# A nanobody against an Ereboglobus carrier domain-containing protein

The target is a carrier domain-containing protein from Ereboglobus, or possibly one domain of it.

Target sequence: MSPQQPDTNPSEKLSRYEPEVREAYARYCETGDVDAVQIVIIAMVREHLPKPSDAPITDEQKLVEDLGYDSLAVAEVVFAIEDTFGLRIETSEIMQISTVGSLKEFIAKKLGPKNE

Starting nanobody, numbered sequentially rather than by an antibody scheme: QVQLQESGGGLVQAGGSLRLSCAASGSTSNIDEMGWYRQAPGKEREFVATINRGGSTKYADSVKGRFTISRDNAKNTVYLQMNSLKPEDTAVYYCAVANLVDEENKTFAVYWGQGTQVTVSS

Computed backbone of the complex, before any changes:
Amino acid sequence: MSPQQPDTNPSEKLSRYEPEVREAYARYCETGDVDAVQIVIIAMVREHLPKPSDAPITDEQKLVEDLGYDSLAVAEVVFAIEDTFGLRIETSEIMQISTVGSLKEFIAKKLGPKNE
Amino acid sequence: QVQLQESGGGLVQAGGSLRLSCAASGSTSNIDEMGWYRQAPGKEREFVATINRGGSTKYADSVKGRFTISRDNAKNTVYLQMNSLKPEDTAVYYCAVANLVDEENKTFAVYWGQGTQVTVSS
Repeated sequence: MSPQQPDTNPSEKLSRYEPEVREAYARYCETGDVDAVQIVIIAMVREHLPKPSDAPITDEQKLVEDLGYDSLAVAEVVFAIEDTFGLRIETSEIMQISTVGSLKEFIAKKLGPKNE
Repeated sequence: QVQLQESGGGLVQAGGSLRLSCAASGSTSNIDEMGWYRQAPGKEREFVATINRGGSTKYADSVKGRFTISRDNAKNTVYLQMNSLKPEDTAVYYCAVANLVDEENKTFAVYWGQGTQVTVSS
């Protein structure tokens, strides 16, 4: 479901991100542009790296084995993304996310139209 | 499947202490990290502390020196000792565990508790 009113005041979390990230978030808020969501996801994955890096992040990289995340840190970045986009967080939700691509897919399913 | 049972929340005056517990049951032989997260009203859920199977710990800056995470691997139970509590520690506290489901790809299923309320009055 697209937002009814754009968020012209990005969350405090996004204030430390590059303008392209903030603009992508604003596009999603104004128009429901789900492709812009992937820009924000990559930025947040990079922000949560245990060892900071400017290396490209690709869909094939494994969050734990390639990017160095601890096992619960995957859930942490998912929650940060969901909080940014106003998604509901279920207390009993089970998450099995191994790659950056699967993270994008998981979030896209939660953001997209309700398709069962 | 892993089931989580949280306990130890409640109302306490500022400066006081509480100890949270979370017992995991079910398919518990592959549990790796256990941890605590919290969510205050109107705020985002935030990381509090984690501990891995080997005992290595991580803490949010806001709780370092005041909170201590520990675990009993024989009981599959994680604890959060909270000392010098402040009103800003008021939140629902959630237990989380990561259970290894695919060793070759290091894929984990994450399970959450239903939360326990901690209220710190001034």

Every structure and every gain or loss of binding described here is a computed prediction, unchecked by experiment.

## CDR3 beside the target's V64

Q: The starting design is the reference until a variant surpasses it. Its F108, in CDR3, packs against the target's V64 and S71. What does F108N do?

A: The variant is predicted to bind much worse and has no reliable modelled pose. A small polar amide probably cannot replace the ring's packing.

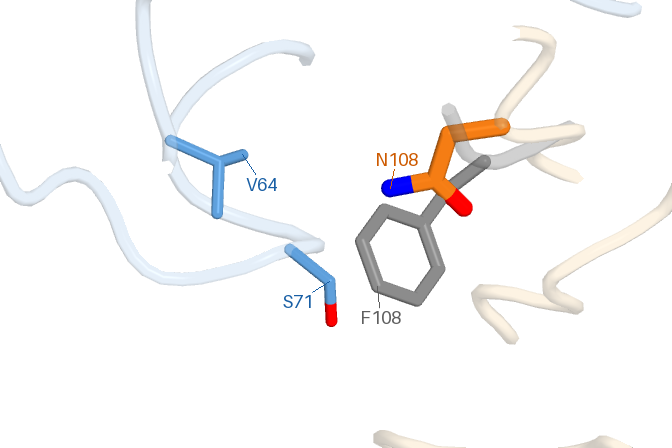
F108N laid onto the reference pose near target V64 and S71, with the old side chain gray, the new one orange and target residues blue. Here and below, any dashes link polar atoms that lie close in one sampled model; the discussion ignores those that don't recur across predictions.

Q: How does F108Y fare, adding a hydroxyl to the ring that touches target V64 and S71?

A: It is a poorer predicted binder, though the drop is smaller than with asparagine. Its pose is uncertain, so the cost of the hydroxyl in this setting is unexplained.

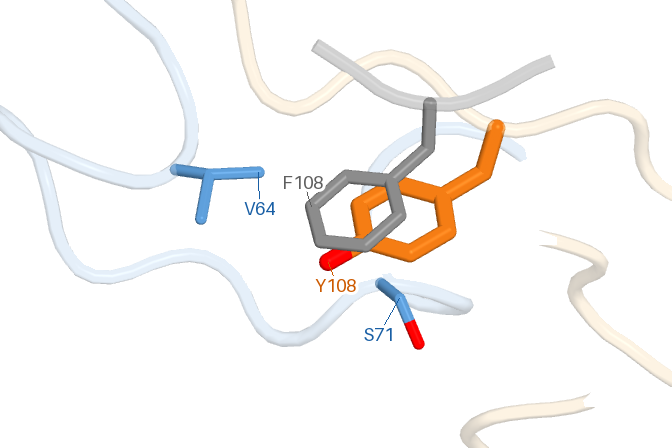
F108Y with target V64 and S71.

Q: What if F108M puts a flexible hydrophobic chain against target V64 and S71?

A: This is predicted to diminish binding sharply, leaving no dependable pose. Hydrophobicity alone seems insufficient, and the flat shape of a ring may matter.

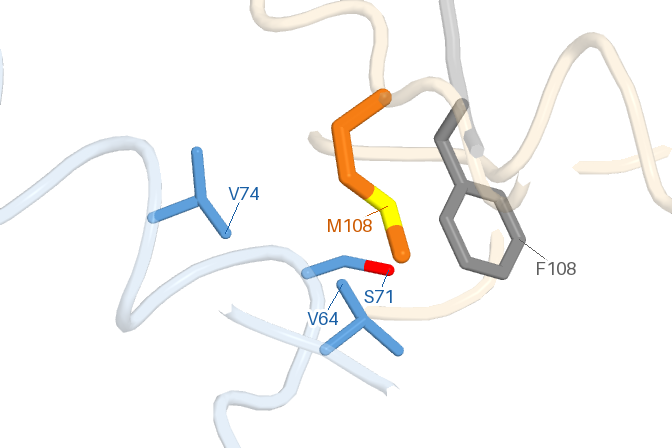
F108M with target V64, S71 and V74.

Q: The binder's K106, also in CDR3, rests against target V64 and E65. What follows from K106G?

A: The change is predicted to be strongly deleterious, and the binder's placement becomes uncertain. In this version of the loop, losing the side chain may cost needed support.

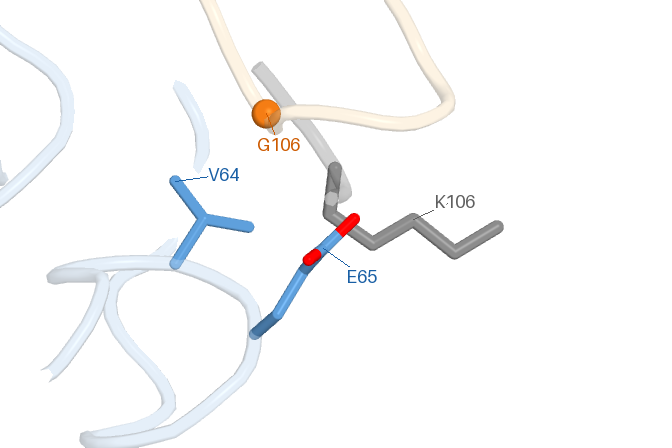
K106G with target V64 and E65.

Q: K106R keeps a positive charge beside target V64 and E65. How does it compare with the reference?

A: It is predicted to bind far worse, with no trustworthy pose. Charge alone apparently does not account for lysine's role here.

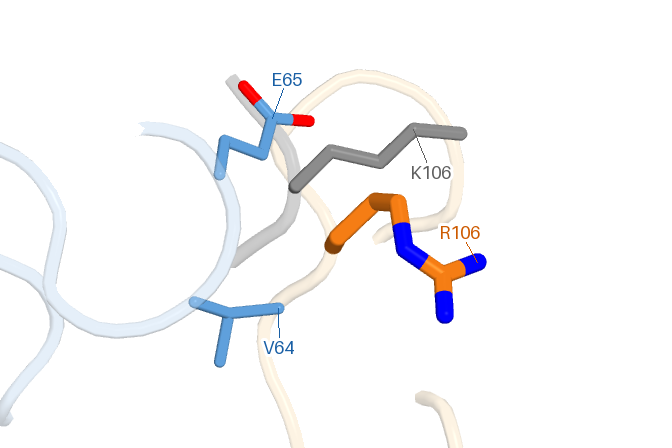
K106R with target V64 and E65.

## Around the target's L72 and M95

Q: The binder's V110, in CDR3, packs against target L72 and A75 and shares a backbone hydrogen bond with M95. What is the effect of V110F?

A: It is predicted to boost binding and becomes the reference. The ring touches target S71, L72, V74, A75 and I94, and the backbone bond switches to T91. The binder's T107 now packs against target M95 and bonds to its backbone, while binder F108 loses target V64 and binder E44 stops packing against target K13. Fuller coverage of a largely hydrophobic patch probably explains the gain.

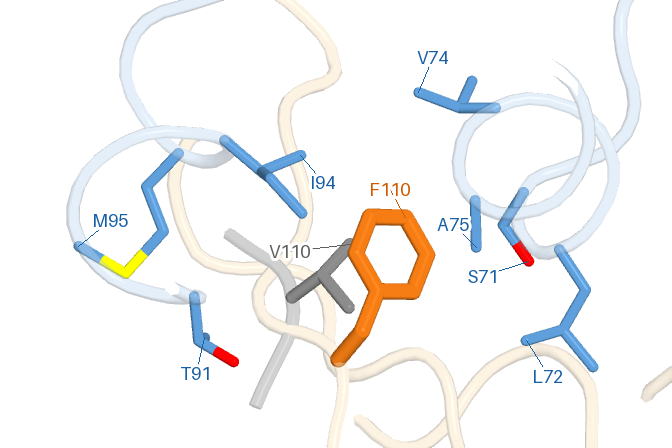
V110F with target S71, L72, V74, A75, T91, I94 and M95.

Q: The binder's F108 now packs only against target S71. What happens with F108S?

A: The variant is a much poorer predicted binder, without a reliable pose. Even with reduced contact, the ring seems to matter, perhaps by supporting the loop.

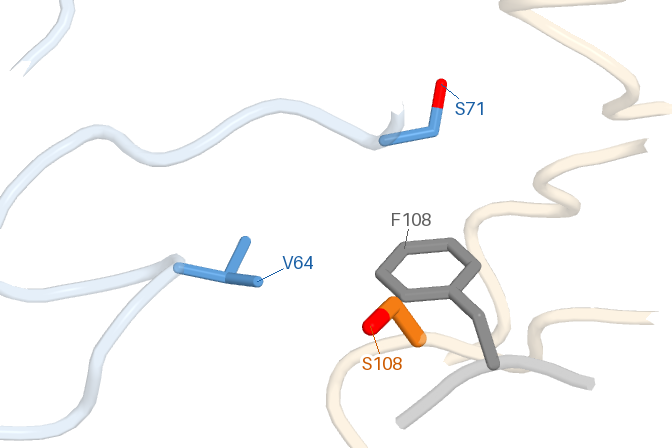
F108S with target V64 and S71.

Q: The binder's T107, in CDR3, hydrogen-bonds to the backbone of target M95 and packs against M95 and S98. What does T107I do?

A: It is predicted to bind worse. Isoleucine only grazes those residues and has no hydroxyl for the bond, although binder E44 regains contact with target K13. Threonine's smaller, polar side chain probably fits this strand better.

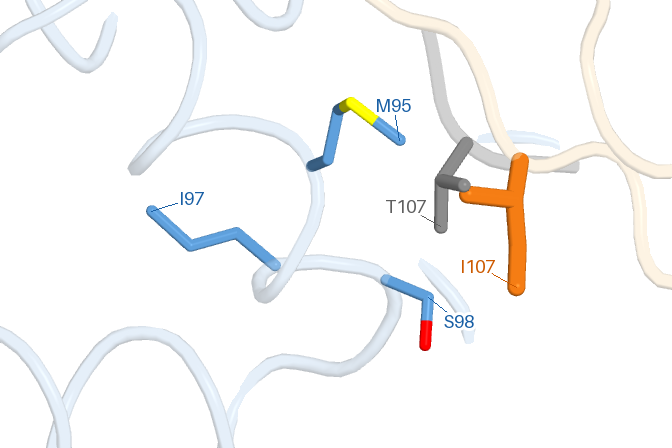
T107I with target M95, I97 and S98.

Q: The binder's G35, in CDR1, makes only faint contact with target L72. How does G35R fare?

A: A large loss of binding is predicted, and no pose is dependable. There may be too little room for a long, charged side chain beside the leucine.

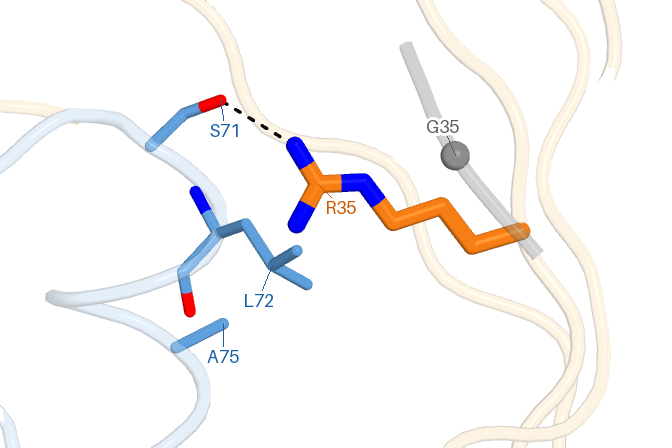
G35R with target S71, L72 and A75.

Q: The binder's T107 touches target M95 and S98, and its A109 packs against M95. What comes of T107E and A109E together?

A: The pair is predicted to be strongly deleterious, with the pose left uncertain. Negative charges may sit poorly against methionine on an acidic target, but neither change can be blamed individually.

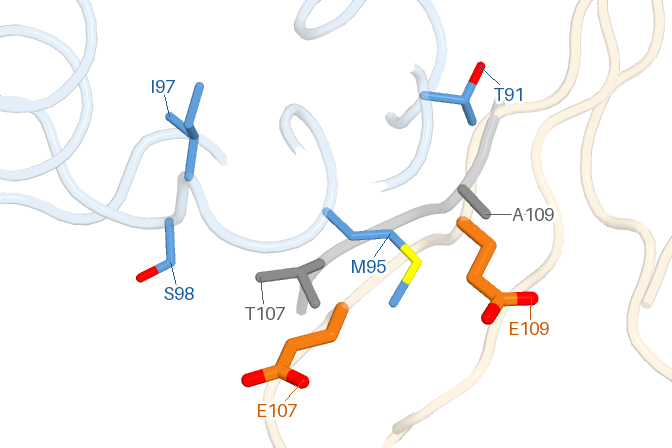
T107E and A109E with target T91, M95, I97 and S98.

Q: Back at the binder's G35, just within reach of target L72, what does G35K do?

A: It is predicted to diminish binding greatly and gives no reliable pose. As with arginine, crowding or a buried charge could be responsible.

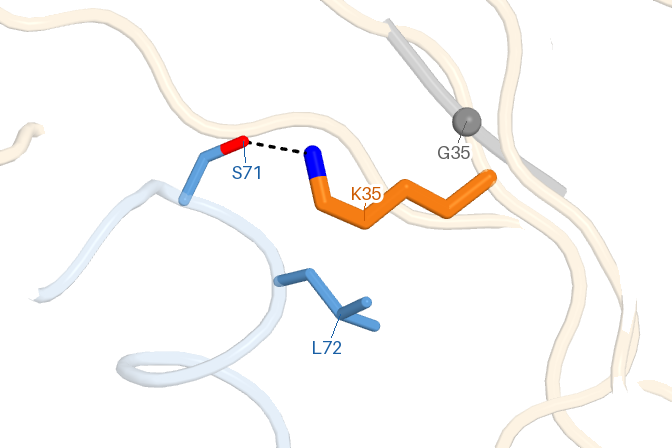
G35K with target S71 and L72.

Q: The binder's A98, near the start of CDR3, packs against target S71 and L72. What about A98P?

A: The variant is predicted to bind far worse, and its placement is uncertain. Proline restricts the backbone and removes its amide hydrogen, which may distort the base of the loop.

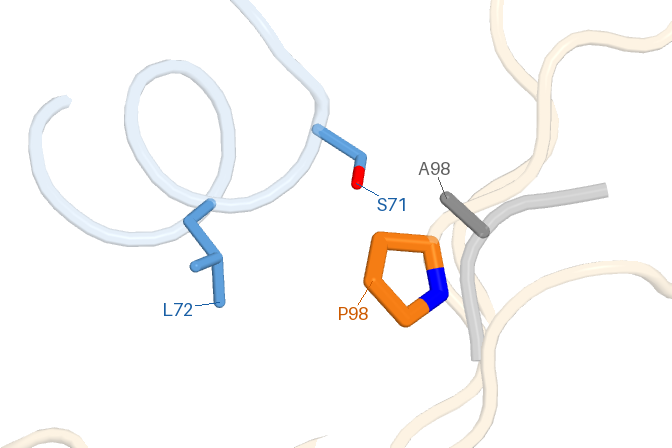
A98P with target S71 and L72.

## CDR3 along the target's M95–I97 strand

Q: The binder's K106 still rests against target V64 and E65. What does K106G do in the reference that carries V110F?

A: Here it is predicted to be beneficial, and the variant becomes the reference. Glycine only brushes target E65, I97 and S98, but binder F108 regains target V64 and forms a backbone hydrogen bond with I97. Binder T107 gains packing on target Q96 and loses its bond to M95. Binder V101 also leaves target M95, and binder E33 stops packing against target D70.

Glycine's flexibility may let the loop settle along the strand once F110 anchors it. That would explain why the same change has opposite predicted effects in the two settings.

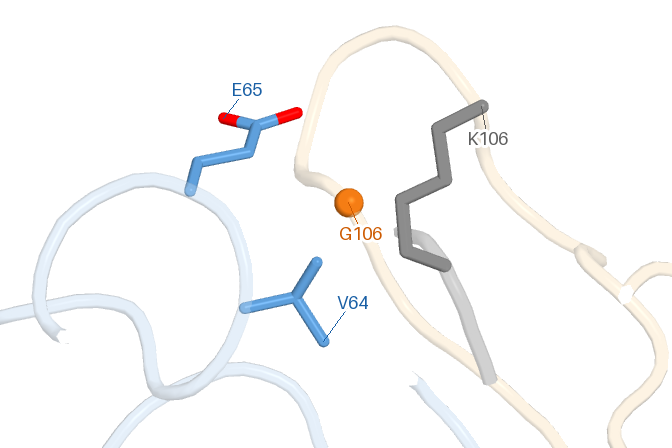
K106G with target V64 and E65.

Q: In CDR3, V101 lightly touches target Q96, while F108 packs against target V64 and S71 and pairs with the I97 backbone. How do V101I and F108Y fare together?

A: The variant is a better predicted binder and takes over as the reference. I101 packs against target Q96, and Y108 keeps the contacts phenylalanine made. Isoleucine's extra reach may help, and the rearranged loop may accept a tyrosine that the starting loop disfavors. Neither change is tested alone in this setting, so the credit cannot be assigned.

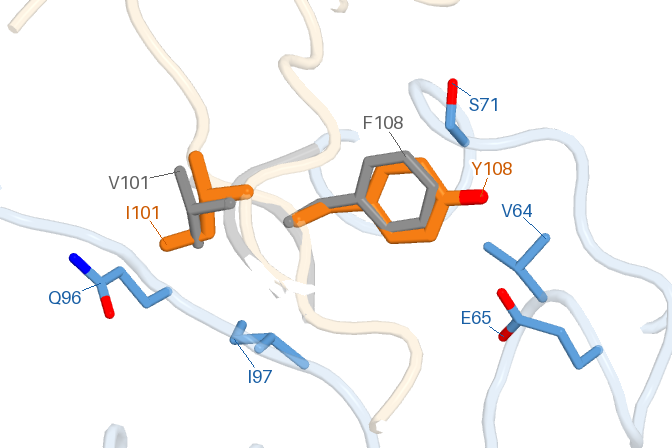
V101I and F108Y with target V64, E65, S71, Q96 and I97.

Q: The binder's Y108 packs against target V64 and S71, and its F110 now lies against target L72, V74, A75 and M95. Their backbones bond to I97 and M95, respectively. What follows from Y108G with F110Y?

A: The combination is predicted to bind much worse and has no dependable pose. Losing the ring at 108 fits the earlier losses there, but a hydroxyl in the hydrophobic patch at 110 could also contribute.

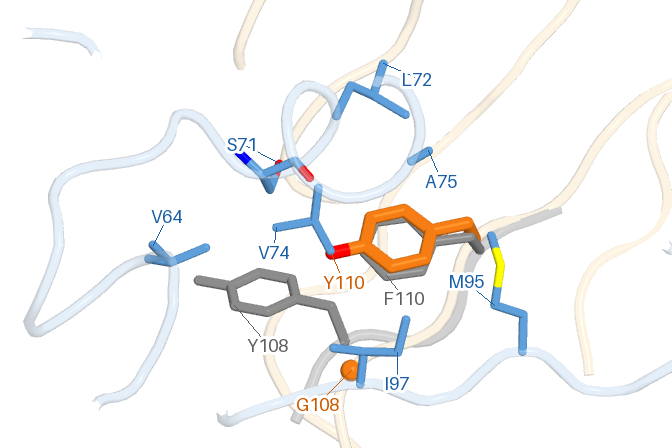
Y108G and F110Y laid onto the reference pose, with target V64, S71, L72, V74, A75, M95 and I97.

Q: The binder's T107 now packs against target Q96. What does T107I do in this arrangement?

A: It is predicted to be strongly deleterious. Isoleucine makes only slight contact with target Q96 and S98. Threonine has no hydrogen bond to the target in this reference, so its size or effect on loop shape may matter, though the contacts do not explain so large a drop.

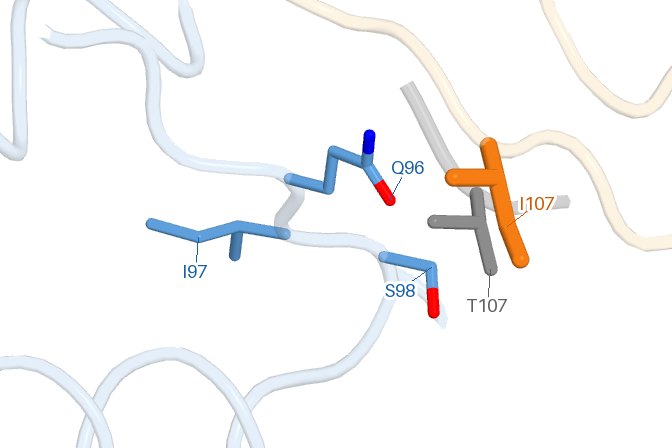
T107I with target Q96, I97 and S98.

## Around the target's S71–A75 helix

Q: The binder's E33, in CDR1, packs against target L72 and hydrogen-bonds to the S71 and L72 backbone, close to the like-charged D70. What is the effect of E33K?

A: It is predicted to diminish binding severely, with no reliable pose. Glutamate can accept hydrogen bonds from the exposed amides at the start of a helix, and lysine cannot. Those bonds probably outweigh any benefit of an opposite charge near target D70.

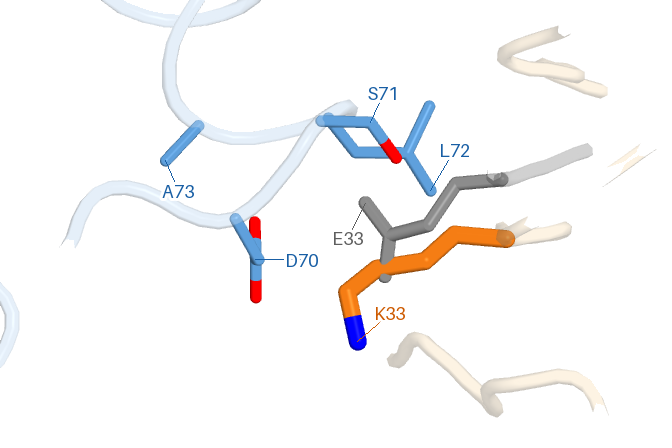
E33K with target D70, S71, L72 and A73.

Q: The binder's F110 covers target L72, V74, A75 and M95 and bonds to the M95 backbone. How does F110L compare?

A: It is a poorer predicted binder. Leucine keeps the other contacts but loses target L72, which instead gains packing from binder A96 and a hydrogen bond to its backbone from binder Y37. Like valine, leucine probably fills this patch less completely than phenylalanine.

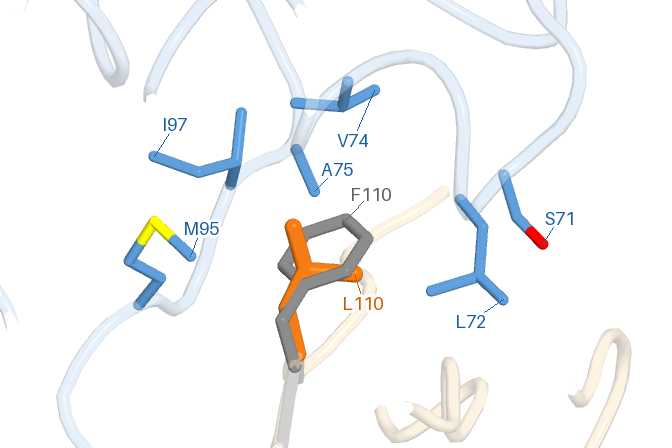
F110L with target S71, L72, V74, A75, M95 and I97.

Q: The binder's D32, in CDR1, hydrogen-bonds to target S71, while its N105, in CDR3, skims target K62 and S98. What do D32T and N105D do together?

A: The pair is predicted to be about neutral, so the reference stays. T32 keeps the bond to target S71, D105 remains peripheral, and binder Y108 gains a hydrogen bond to target E65. The largely preserved contacts may explain the result, though opposing effects could also cancel.

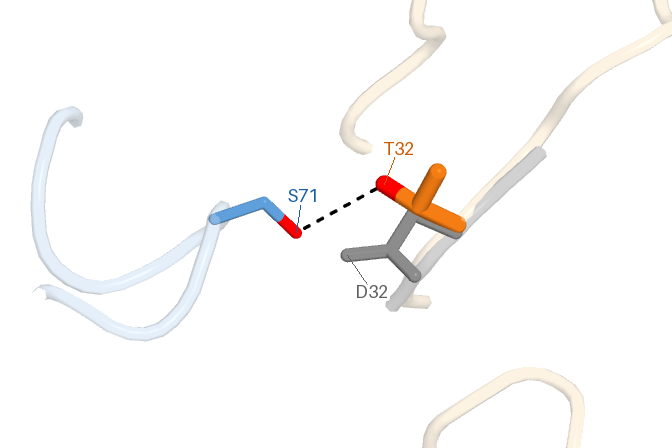
D32T and N105D with target S71.

## The interface as a whole

The best design carries V101I, K106G, F108Y and V110F, all in CDR3. It is predicted to bind far better than the starting nanobody, with a confidently modelled interface.

Final sequence: QVQLQESGGGLVQAGGSLRLSCAASGSTSNIDEMGWYRQAPGKEREFVATINRGGSTKYADSVKGRFTISRDNAKNTVYLQMNSLKPEDTAVYYCAVANLIDEENGTYAFYWGQGTQVTVSS

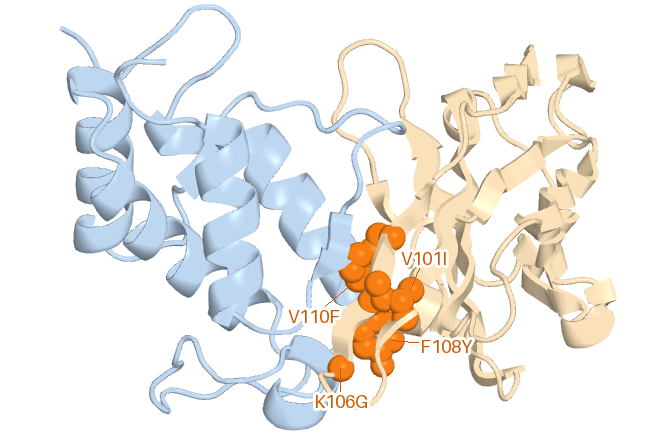
The whole final complex, with the target pale blue, the binder pale orange and side chains that differ from the start as orange spheres.

The predictions favor aromatic side chains at two binder positions: phenylalanine at 110, covering target L72, V74, A75 and M95, and a ring at 108, against target V64 and S71. The backbones of these residues pair with the target's strand at M95 and I97. Threonine is favored at 107, beside target Q96. Glycine at 106 is favored only with F110 present, and I101 and Y108 are supported only as a pair.

At the start of the target's helix, the models favor E33 as a hydrogen-bond acceptor, G35 and A98 as small neighbors of target L72, and a residue at 32 that can bond to target S71. The binder's K58 forms a salt bridge with target D70, and its framework residues Y37, R45, F47 and W112 together cover target E76, F79, I89, T91 and M95, although no variant tests these contacts.

The predictions argue against non-aromatic residues at 108, smaller aliphatic ones at 110, isoleucine at 107, paired glutamates at 107 and 109, and proline at 98. They also disfavor the positive residues tried at 33 and 35, despite the target's nearby acidic side chains.